# Side-chain changes in a nanobody modelled against archaeal IF-2 subunit beta

The target is subunit beta of translation initiation factor IF-2 from a Micrarchaeota archaeon. The site combines a stretch near the start of the chain, which includes a short strand, with a later helix and the cysteine-containing loop that follows it.

Target sequence: MSSANYEALLTRVKEKHSVKTSSGERFEAPVFIIALVGSKTFIKNFEEVAEKLRRPKEFLAKFLFKELATPGALQGRELILHAKLQPRLMQEKLASFITRMVMCKECGKPDTHLEHGGRHVEFIVCEACGARRPAL

Starting nanobody sequence: QVQLVESGGGLVQAGGSLRLSCAASGSVSSINQMGWYRQAPGKQREVVATSWIDGSTFYADSVKGRFTISRDNDKNTVDLQMNNLKPEDTADYYCRALIRSSLFTWEAYWGQGTQVTVSS

In silico complex, binder last:
Amino acid sequence: MSSANYEALLTRVKEKHSVKTSSGERFEAPVFIIALVGSKTFIKNFEEVAEKLRRPKEFLAKFLFKELATPGALQGRELILHAKLQPRLMQEKLASFITRMVMCKECGKPDTHLEHGGRHVEFIVCEACGARRPAL
Amino acid sequence: QVQLVESGGGLVQAGGSLRLSCAASGSVSSINQMGWYRQAPGKQREVVATSWIDGSTFYADSVKGRFTISRDNDKNTVDLQMNNLKPEDTADYYCRALIRSSLFTWEAYWGQGTQVTVSS
Repeated sequence: MSSANYEALLTRVKEKHSVKTSSGERFEAPVFIIALVGSKTFIKNFEEVAEKLRRPKEFLAKFLFKELATPGALQGRELILHAKLQPRLMQEKLASFITRMVMCKECGKPDTHLEHGGRHVEFIVCEACGARRPAL
Repeated sequence: QVQLVESGGGLVQAGGSLRLSCAASGSVSSINQMGWYRQAPGKQREVVATSWIDGSTFYADSVKGRFTISRDNDKNTVDLQMNNLKPEDTADYYCRALIRSSLFTWEAYWGQGTQVTVSS
């Protein structure tokens, strides 16, 4: 069993108990697998990372395009960025995404998902405390 | 490992004030969030106020205008000034810190709690 699968099982058990205890203990981020090929950067496991964070891959891609000021394209399960970018920078941007777009600002827990609030309006909704905020 | 030490709880008359303080020690190199939570008997623990590393704050509706959270990132402390206390503020108050323990990991730590009792 991969460590990602093990962490998912632990999170589910803690969520059942959190109805009683209201505890959020540990969150491990997924890790981008980066390949530099010529002048481009490939995120090989991009779709899997987005799925782990319960975000559409297009949502995460749009964040990265803006934050890196770099164009790119989704291709299969990968994201291709049209620049040679340092792997550590990519992982730091993922951490920024988690802090800004995944963590609940009210309770500080990562148990959130997106909901549509209307045309082109997305909300980050916390499953732990019910808080809602616009996804900017 | 991180340890949180809370202080400032006690018994106070309605309308009074208390100041809670929480200090984090240990492996505290990057604290993303510190906050105060409370749990009244028979109820679920609820968020009271939080302060994030970027300076943003949140307050539960029930305490807005009465409670003020303040954070000192250099000392790794968070304080909660509680004014105009009401009997419904009676609860165990817990400090929580959300630590970024590695590039890939966030961990939450809790204090042992401090009791606040507001008598009418």

All structures and outcomes here are computed, so every gain or loss of binding is a prediction and not a measurement. Residues are numbered sequentially along each chain, without an antibody numbering scheme. Each design is built from, and compared with, the best one so far, called the reference.

## 1. Tryptophan at position 96

The change is R to W at position 96, in the binder's CDR3. The arginine donates hydrogen bonds to the backbone of target C107 and G108. The design is a far poorer predicted binder than the starting nanobody, and its placement on the target is too uncertain to assign contacts. A rigid indole probably cannot reproduce the reach and hydrogen bonding of arginine.

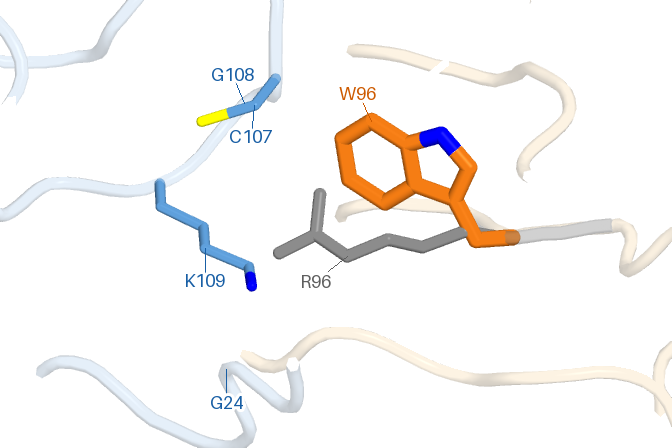
R to W at position 96, overlaid on the earlier pose near target C107 and G108, with the old side chain gray, the new one orange and target residues blue. Dashes in these pictures mark polar contacts in a single prediction; only those that persist from model to model count as bonds in the text.

## 2. Valine at position 96

The same binder arginine, with its bonds to the target's C107 and G108 backbone, undergoes the change R to V at position 96. Predicted binding is greatly reduced, and no reliable complex emerges. Valine is small and has no side-chain donor, which suggests that excess bulk is not the whole explanation for the tryptophan result.

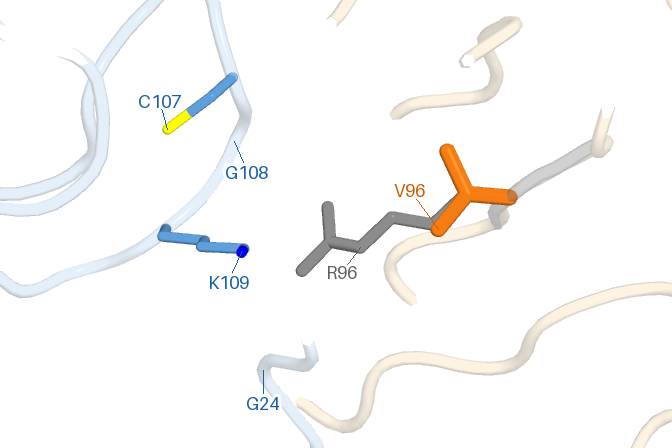
R to V at position 96, overlaid on the earlier pose near target C107, G108 and K109.

## 3. Threonine at position 96

With R to T at position 96, a small polar residue replaces the binder's link to target C107 and G108. This design scores far below the reference, again without a dependable placement. A hydroxyl can donate a hydrogen bond, but this one is uncharged and probably lies too close to the binder's main chain to reach the loop.

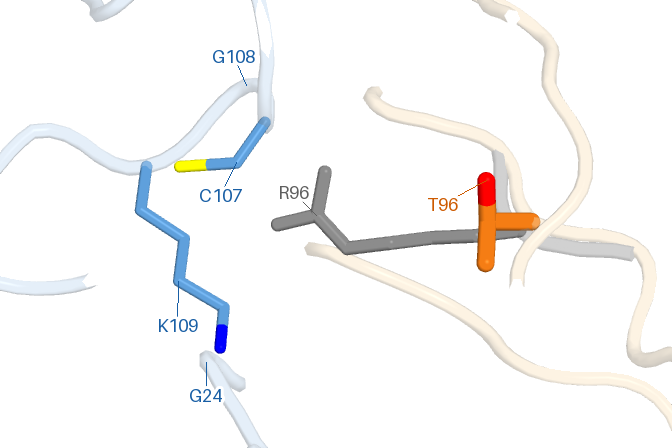
R to T at position 96, overlaid on the earlier pose near target C107, G108 and K109.

## 4. Serine at position 50

In the binder's CDR2, T to S at position 50 removes a methyl group from a residue that hydrogen bonds to the backbone of target K105. The design outperforms the reference in silico and takes its place. The serine only grazes target K105 and E106, while binder L98 gains contact with target M103. A smaller residue may let the surfaces settle differently, although the local contacts do not explain the gain.

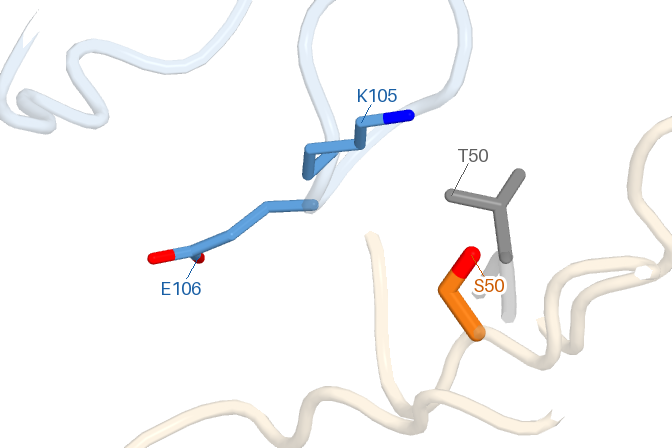
T to S at position 50, beside target K105 and E106.

## 5. Tyrosine at position 96

The next change is R to Y at position 96. In the new reference, the binder arginine bonds to the backbone of target C107 and G108, touches K109 and forms a salt bridge with E25. The substitution is expected to hurt badly, and the complex cannot be modelled with confidence. Tyrosine offers length and a donor, but it probably lacks the charge and flexibility needed to join these parts of the site.

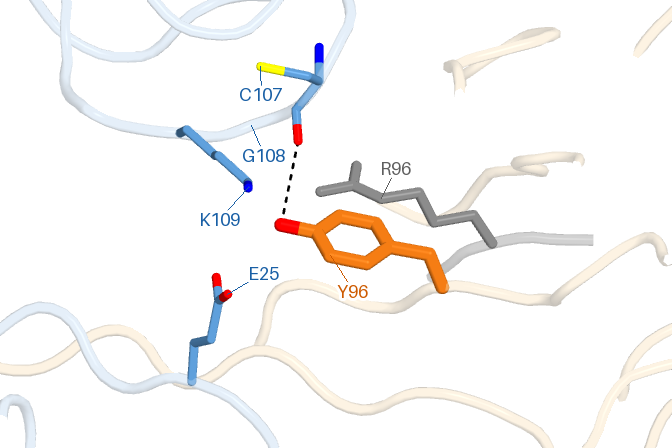
R to Y at position 96, overlaid on the earlier pose near target E25, C107, G108 and K109.

## 6. Asparagine at position 30

S to N at position 30 alters a binder CDR1 residue that has no persistent contact with the target. Predicted binding is essentially unchanged, and the reference stays. The asparagine also remains clear of the target, which plausibly explains the tolerance. Binder S50 picks up a hydrogen bond to the target's K105 backbone without evident benefit.

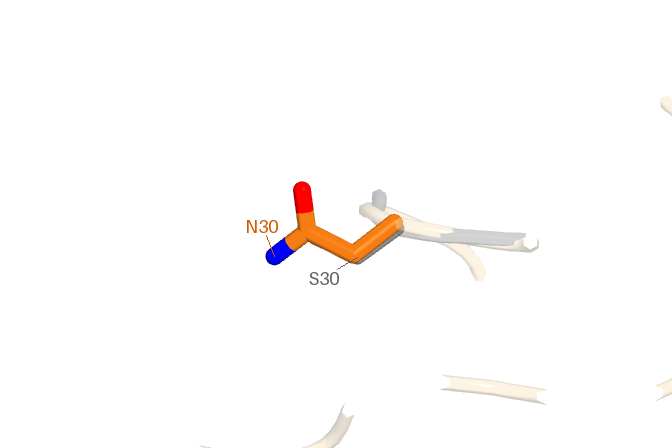
S to N at position 30, with no target residue close enough to be drawn.

## 7. Tryptophan at position 107

E to W at position 107 replaces a binder CDR3 glutamate that lies against target R26 and forms a salt bridge with it. The design underperforms the reference in silico. The tryptophan covers target G24, E25 and R26, and binder Y109 also reaches G24. This broader contact apparently does not repay the loss of the charge pair.

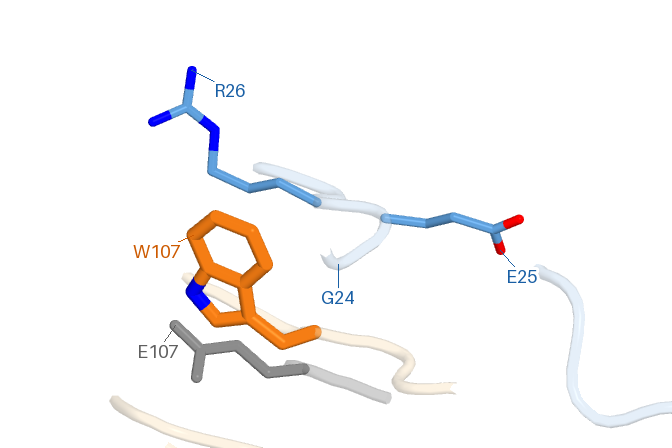
E to W at position 107, beside target G24, E25 and R26.

## 8. Threonine at position 108

The change A to T at position 108 enlarges a binder CDR3 residue that touches target E25 and pairs with it backbone to backbone. The result is a poorer predicted binder. The threonine keeps these contacts and adds a main-chain bond to target G24, but binder R96 loses its salt bridge with E25 while gaining contact with target G108. The branched side chain may disturb the alignment of that charge pair.

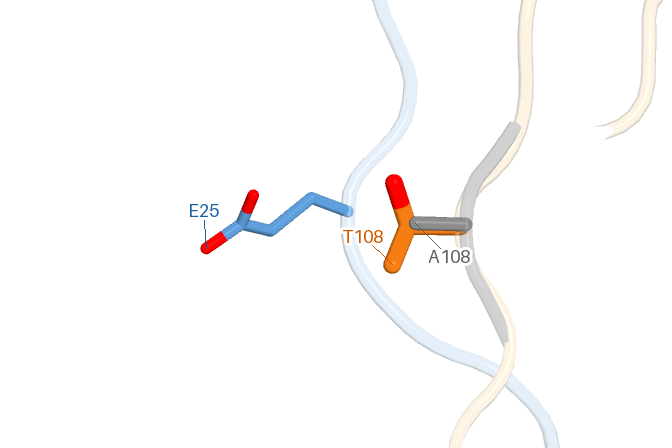
A to T at position 108 beside target E25, with the old binder overlaid on the new pose.

## 9. Positions 33, 52, 103 and 107

This design combines Q to Y at position 33, W to H at position 52, L to H at position 103 and E to R at position 107. In the reference, binder Q33 skims target C107 and G108, and binder W52 rests on target K105 and G108, bonding to the K105 backbone. Binder L103 contacts target Q91 and E92, and binder E107 pairs with target R26.

Together the changes score far below the reference. Several new hydrogen bonds appear: binder Y33 to the backbone of target E106, H52 to the backbone of target T99, and H103 to target E92. However, binder R107 now sets a positive charge beside target R26, and position 52 loses its bond to target K105. Repulsion and the smaller ring are plausible costs, but no change is isolated.

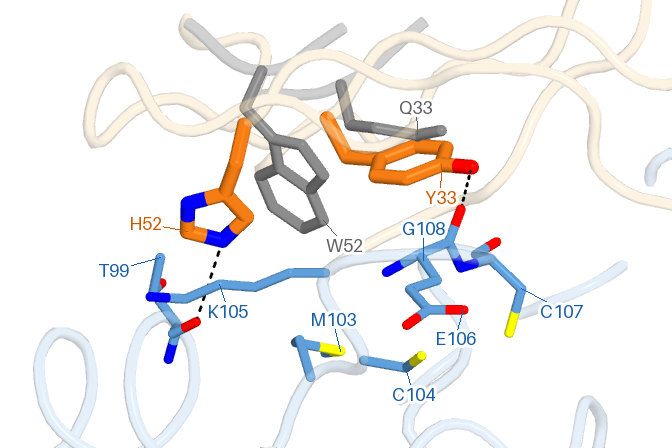
Q to Y at position 33 and W to H at position 52, beside target T99 and the loop from M103 to G108.

## 10. Phenylalanine at position 98

L to F at position 98 enlarges a binder CDR3 residue that leans against target M103. Predicted binding is reduced. The phenylalanine still meets M103, as binder W52 now does, but binder W106 loses that contact and binder R96 loses its bond to target C107. The ring may crowd its neighbours, at a cost that new hydrogen bonds from binder N32 and S50 do not offset.

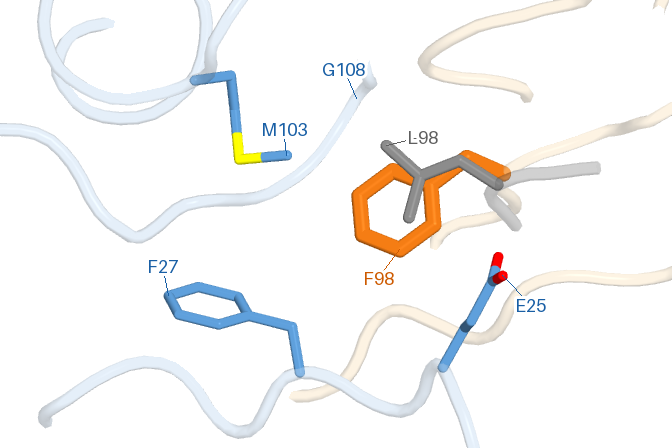
L to F at position 98, among target E25, F27, M103 and G108.

## 11. Valine at position 96 with serine at 50

R to V at position 96 is now applied to the reference carrying S50, where the binder arginine links target E25 with C107, G108 and K109. This design underperforms by a wide margin in silico and has no trustworthy bound arrangement. Serine at position 50 evidently does not compensate for the missing charge and donors.

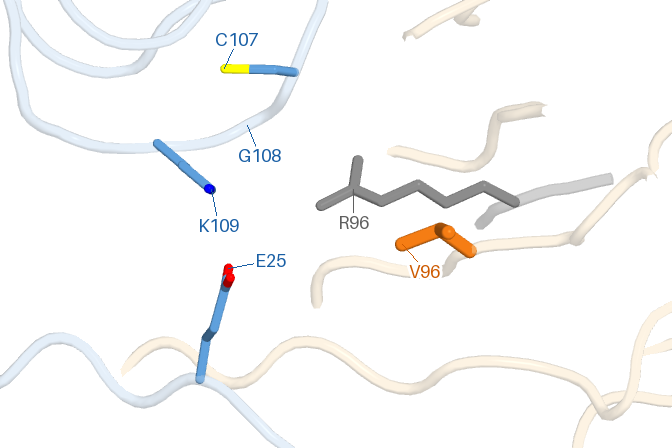
R to V at position 96, near target E25, C107, G108 and K109.

## 12. Leucine at position 104

In the binder's CDR3, F to L at position 104 changes a residue that contacts target V31 and Q91 and shares a main-chain hydrogen bond with A29. The design is a better predicted binder and becomes the reference. Leucine keeps the hydrogen bond and nestles among target A29, V31, L94 and A95, although binder L98 loses contact with target M103. A branched aliphatic side chain seems to fit this nonpolar patch between loop and helix better than a flat ring.

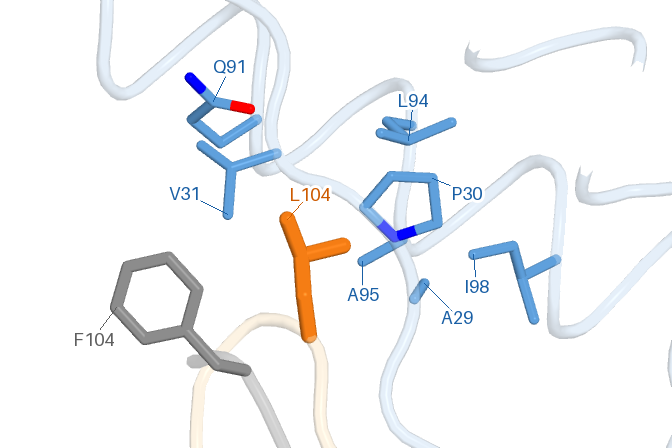
F to L at position 104 among target A29, V31, Q91, L94 and A95, with the old binder overlaid on the new pose.

## 13. Positions 33, 50, 102 and 105

The changes are Q to M at position 33, S to T at position 50, S to G at position 102 and T to R at position 105. Beforehand, binder Q33 brushes target C107 and G108, and binder S50 touches target E106 and bonds to the K105 backbone. Binder S102 has no lasting target contact, while binder T105 lies against target R26 and E28.

Predicted binding is improved, and the whole set is carried forward. Binder M33 hardly reaches target G108, T50 keeps the backbone bond, G102 stays clear, and R105 contacts target E28 without a salt bridge. Elsewhere, binder N32 bonds to target T99, binder D54 forms a salt bridge with target K105, and binder Y37 moves its backbone bond from target C107 to E106. The gain may come from this resettling around the loop, but it cannot be assigned to one change.

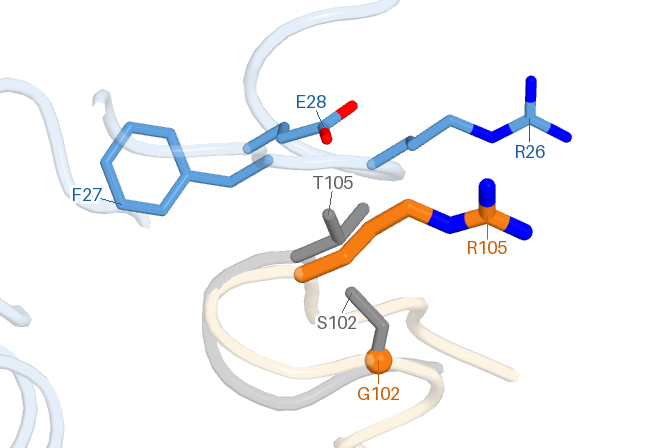
T to R at position 105 and S to G at position 102, near target R26, F27 and E28.

## 14. Positions 53, 54, 103 and 105

This design joins I to H at position 53, D to N at position 54, L to T at position 103 and R to A at position 105. Binder I53 lightly touches target T99, and binder D54 pairs with target K105. Binder L103 covers target V31 and Q91, and binder R105 meets target E28.

The combination is a much poorer predicted binder. Neither H53 nor N54 holds a target contact, T103 retains only Q91, and A105 still touches E28. Binder N32 and S56 also lose their hydrogen bonds to target T99 and K105, respectively. Weaker polar anchoring and reduced cover of V31 could both contribute, though their effects cannot be separated.

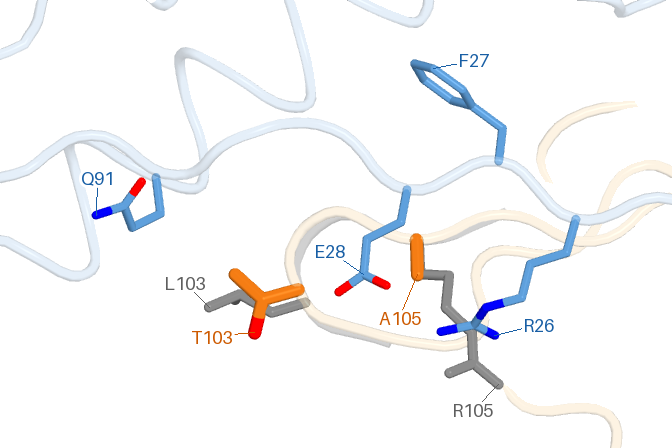
L to T at position 103 and R to A at position 105 near target R26, E28 and Q91, with the old binder overlaid on the new pose.

## 15. Threonine at position 105

R to T at position 105 restores the starting residue where the binder arginine contacts target E28. The design scores level with the reference, which is retained. Threonine rests against target R26 instead. Either contact seems adequate, so the arginine is unlikely to account for the gain in design 13.

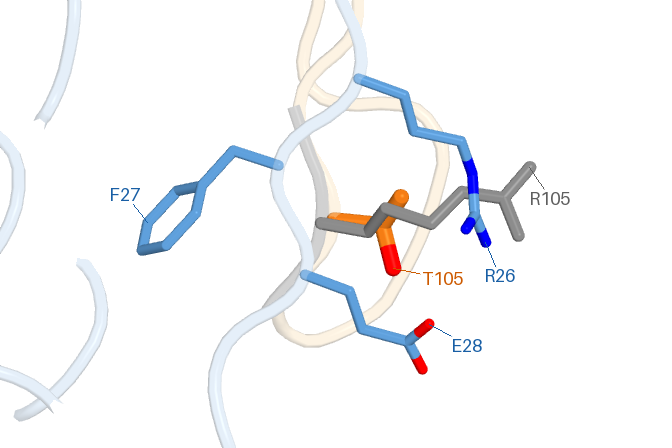
R to T at position 105 near target R26, F27 and E28, with the old binder overlaid on the new pose.

## 16. Threonine at position 56

S to T at position 56 adds a methyl group to a binder CDR2 residue that hydrogen bonds to target K105. The design performs about as well as the reference in silico and is not adopted. Threonine makes the same bond, so the hydroxyl common to both residues probably does the work.

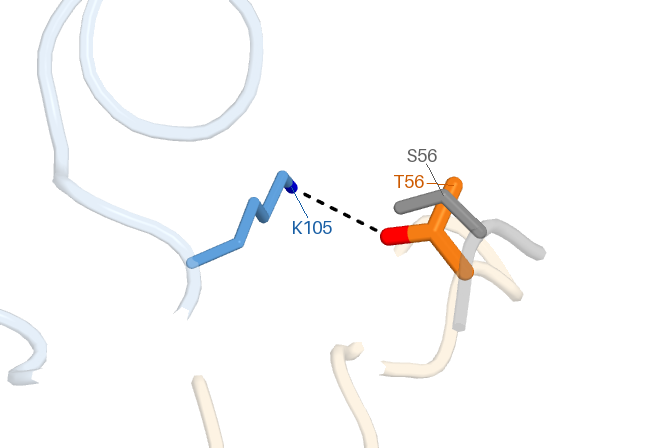
S to T at position 56, beside target K105.

## 17. Glutamine at position 98

With L to Q at position 98, a polar side chain replaces the binder leucine, which touches target M103 in the current reference. The change is expected neither to help nor to hurt appreciably, and leucine is kept. Glutamine retains the M103 contact and bonds to the backbone of target G108, while binder W52 loses contact with target T99. Read alongside the phenylalanine result, this suggests that shape matters more than polarity here.

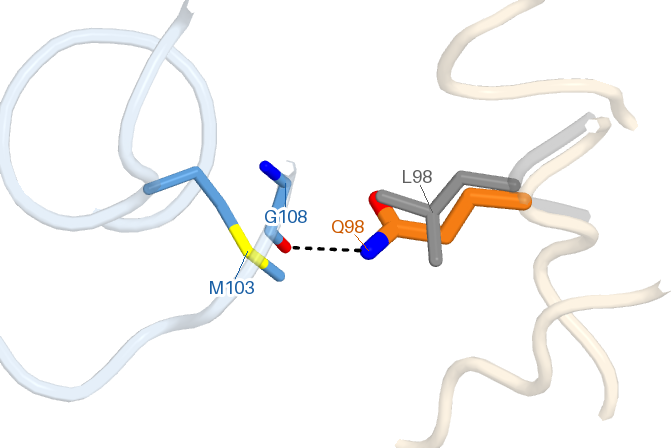
L to Q at position 98, beside target M103 and G108.

## The best design and what the predictions favor

Design 13 is the best overall, scoring far above the starting nanobody with a confidently modelled interface. It differs from the start by Q to M at position 33, S to G at position 102, F to L at position 104 and T to R at position 105, with position 50 back to threonine.

Final nanobody sequence: QVQLVESGGGLVQAGGSLRLSCAASGSVSSINMMGWYRQAPGKQREVVATSWIDGSTFYADSVKGRFTISRDNDKNTVDLQMNNLKPEDTADYYCRALIRSGLLRWEAYWGQGTQVTVSS

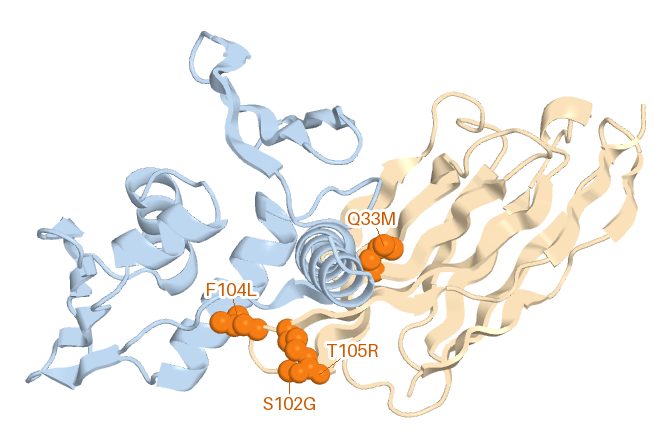
The whole final complex, with the target pale blue, the binder pale orange and the side chains that differ from the start as orange spheres.

The predictions favor a CDR3 that runs along the target's short strand, with the main chain of binder L104, W106 and A108 bonding to target A29, F27 and E25. Binder W106, which is never varied, lies among target F27, A95, I98 and M103. Beside it, leucine is preferred to phenylalanine at position 104, and alanine to threonine at position 108.

Complementary charges are also favored. Binder R96, paired with target E25 in the final model, tolerates none of the replacements tried, and position 107 is best left acidic opposite target R26. Around target K105, the best model uses binder W52 for packing, D54 for a salt bridge and hydroxyls at positions 50 and 56, although W52 and D54 are changed only within groups.

Binder positions 30, 56 and 105 accept the single substitutions tried, and position 98 accepts leucine or glutamine. The predictions argue against removing R96, placing an aromatic ring at position 98 or 107, or adding contacts at the expense of an existing salt bridge.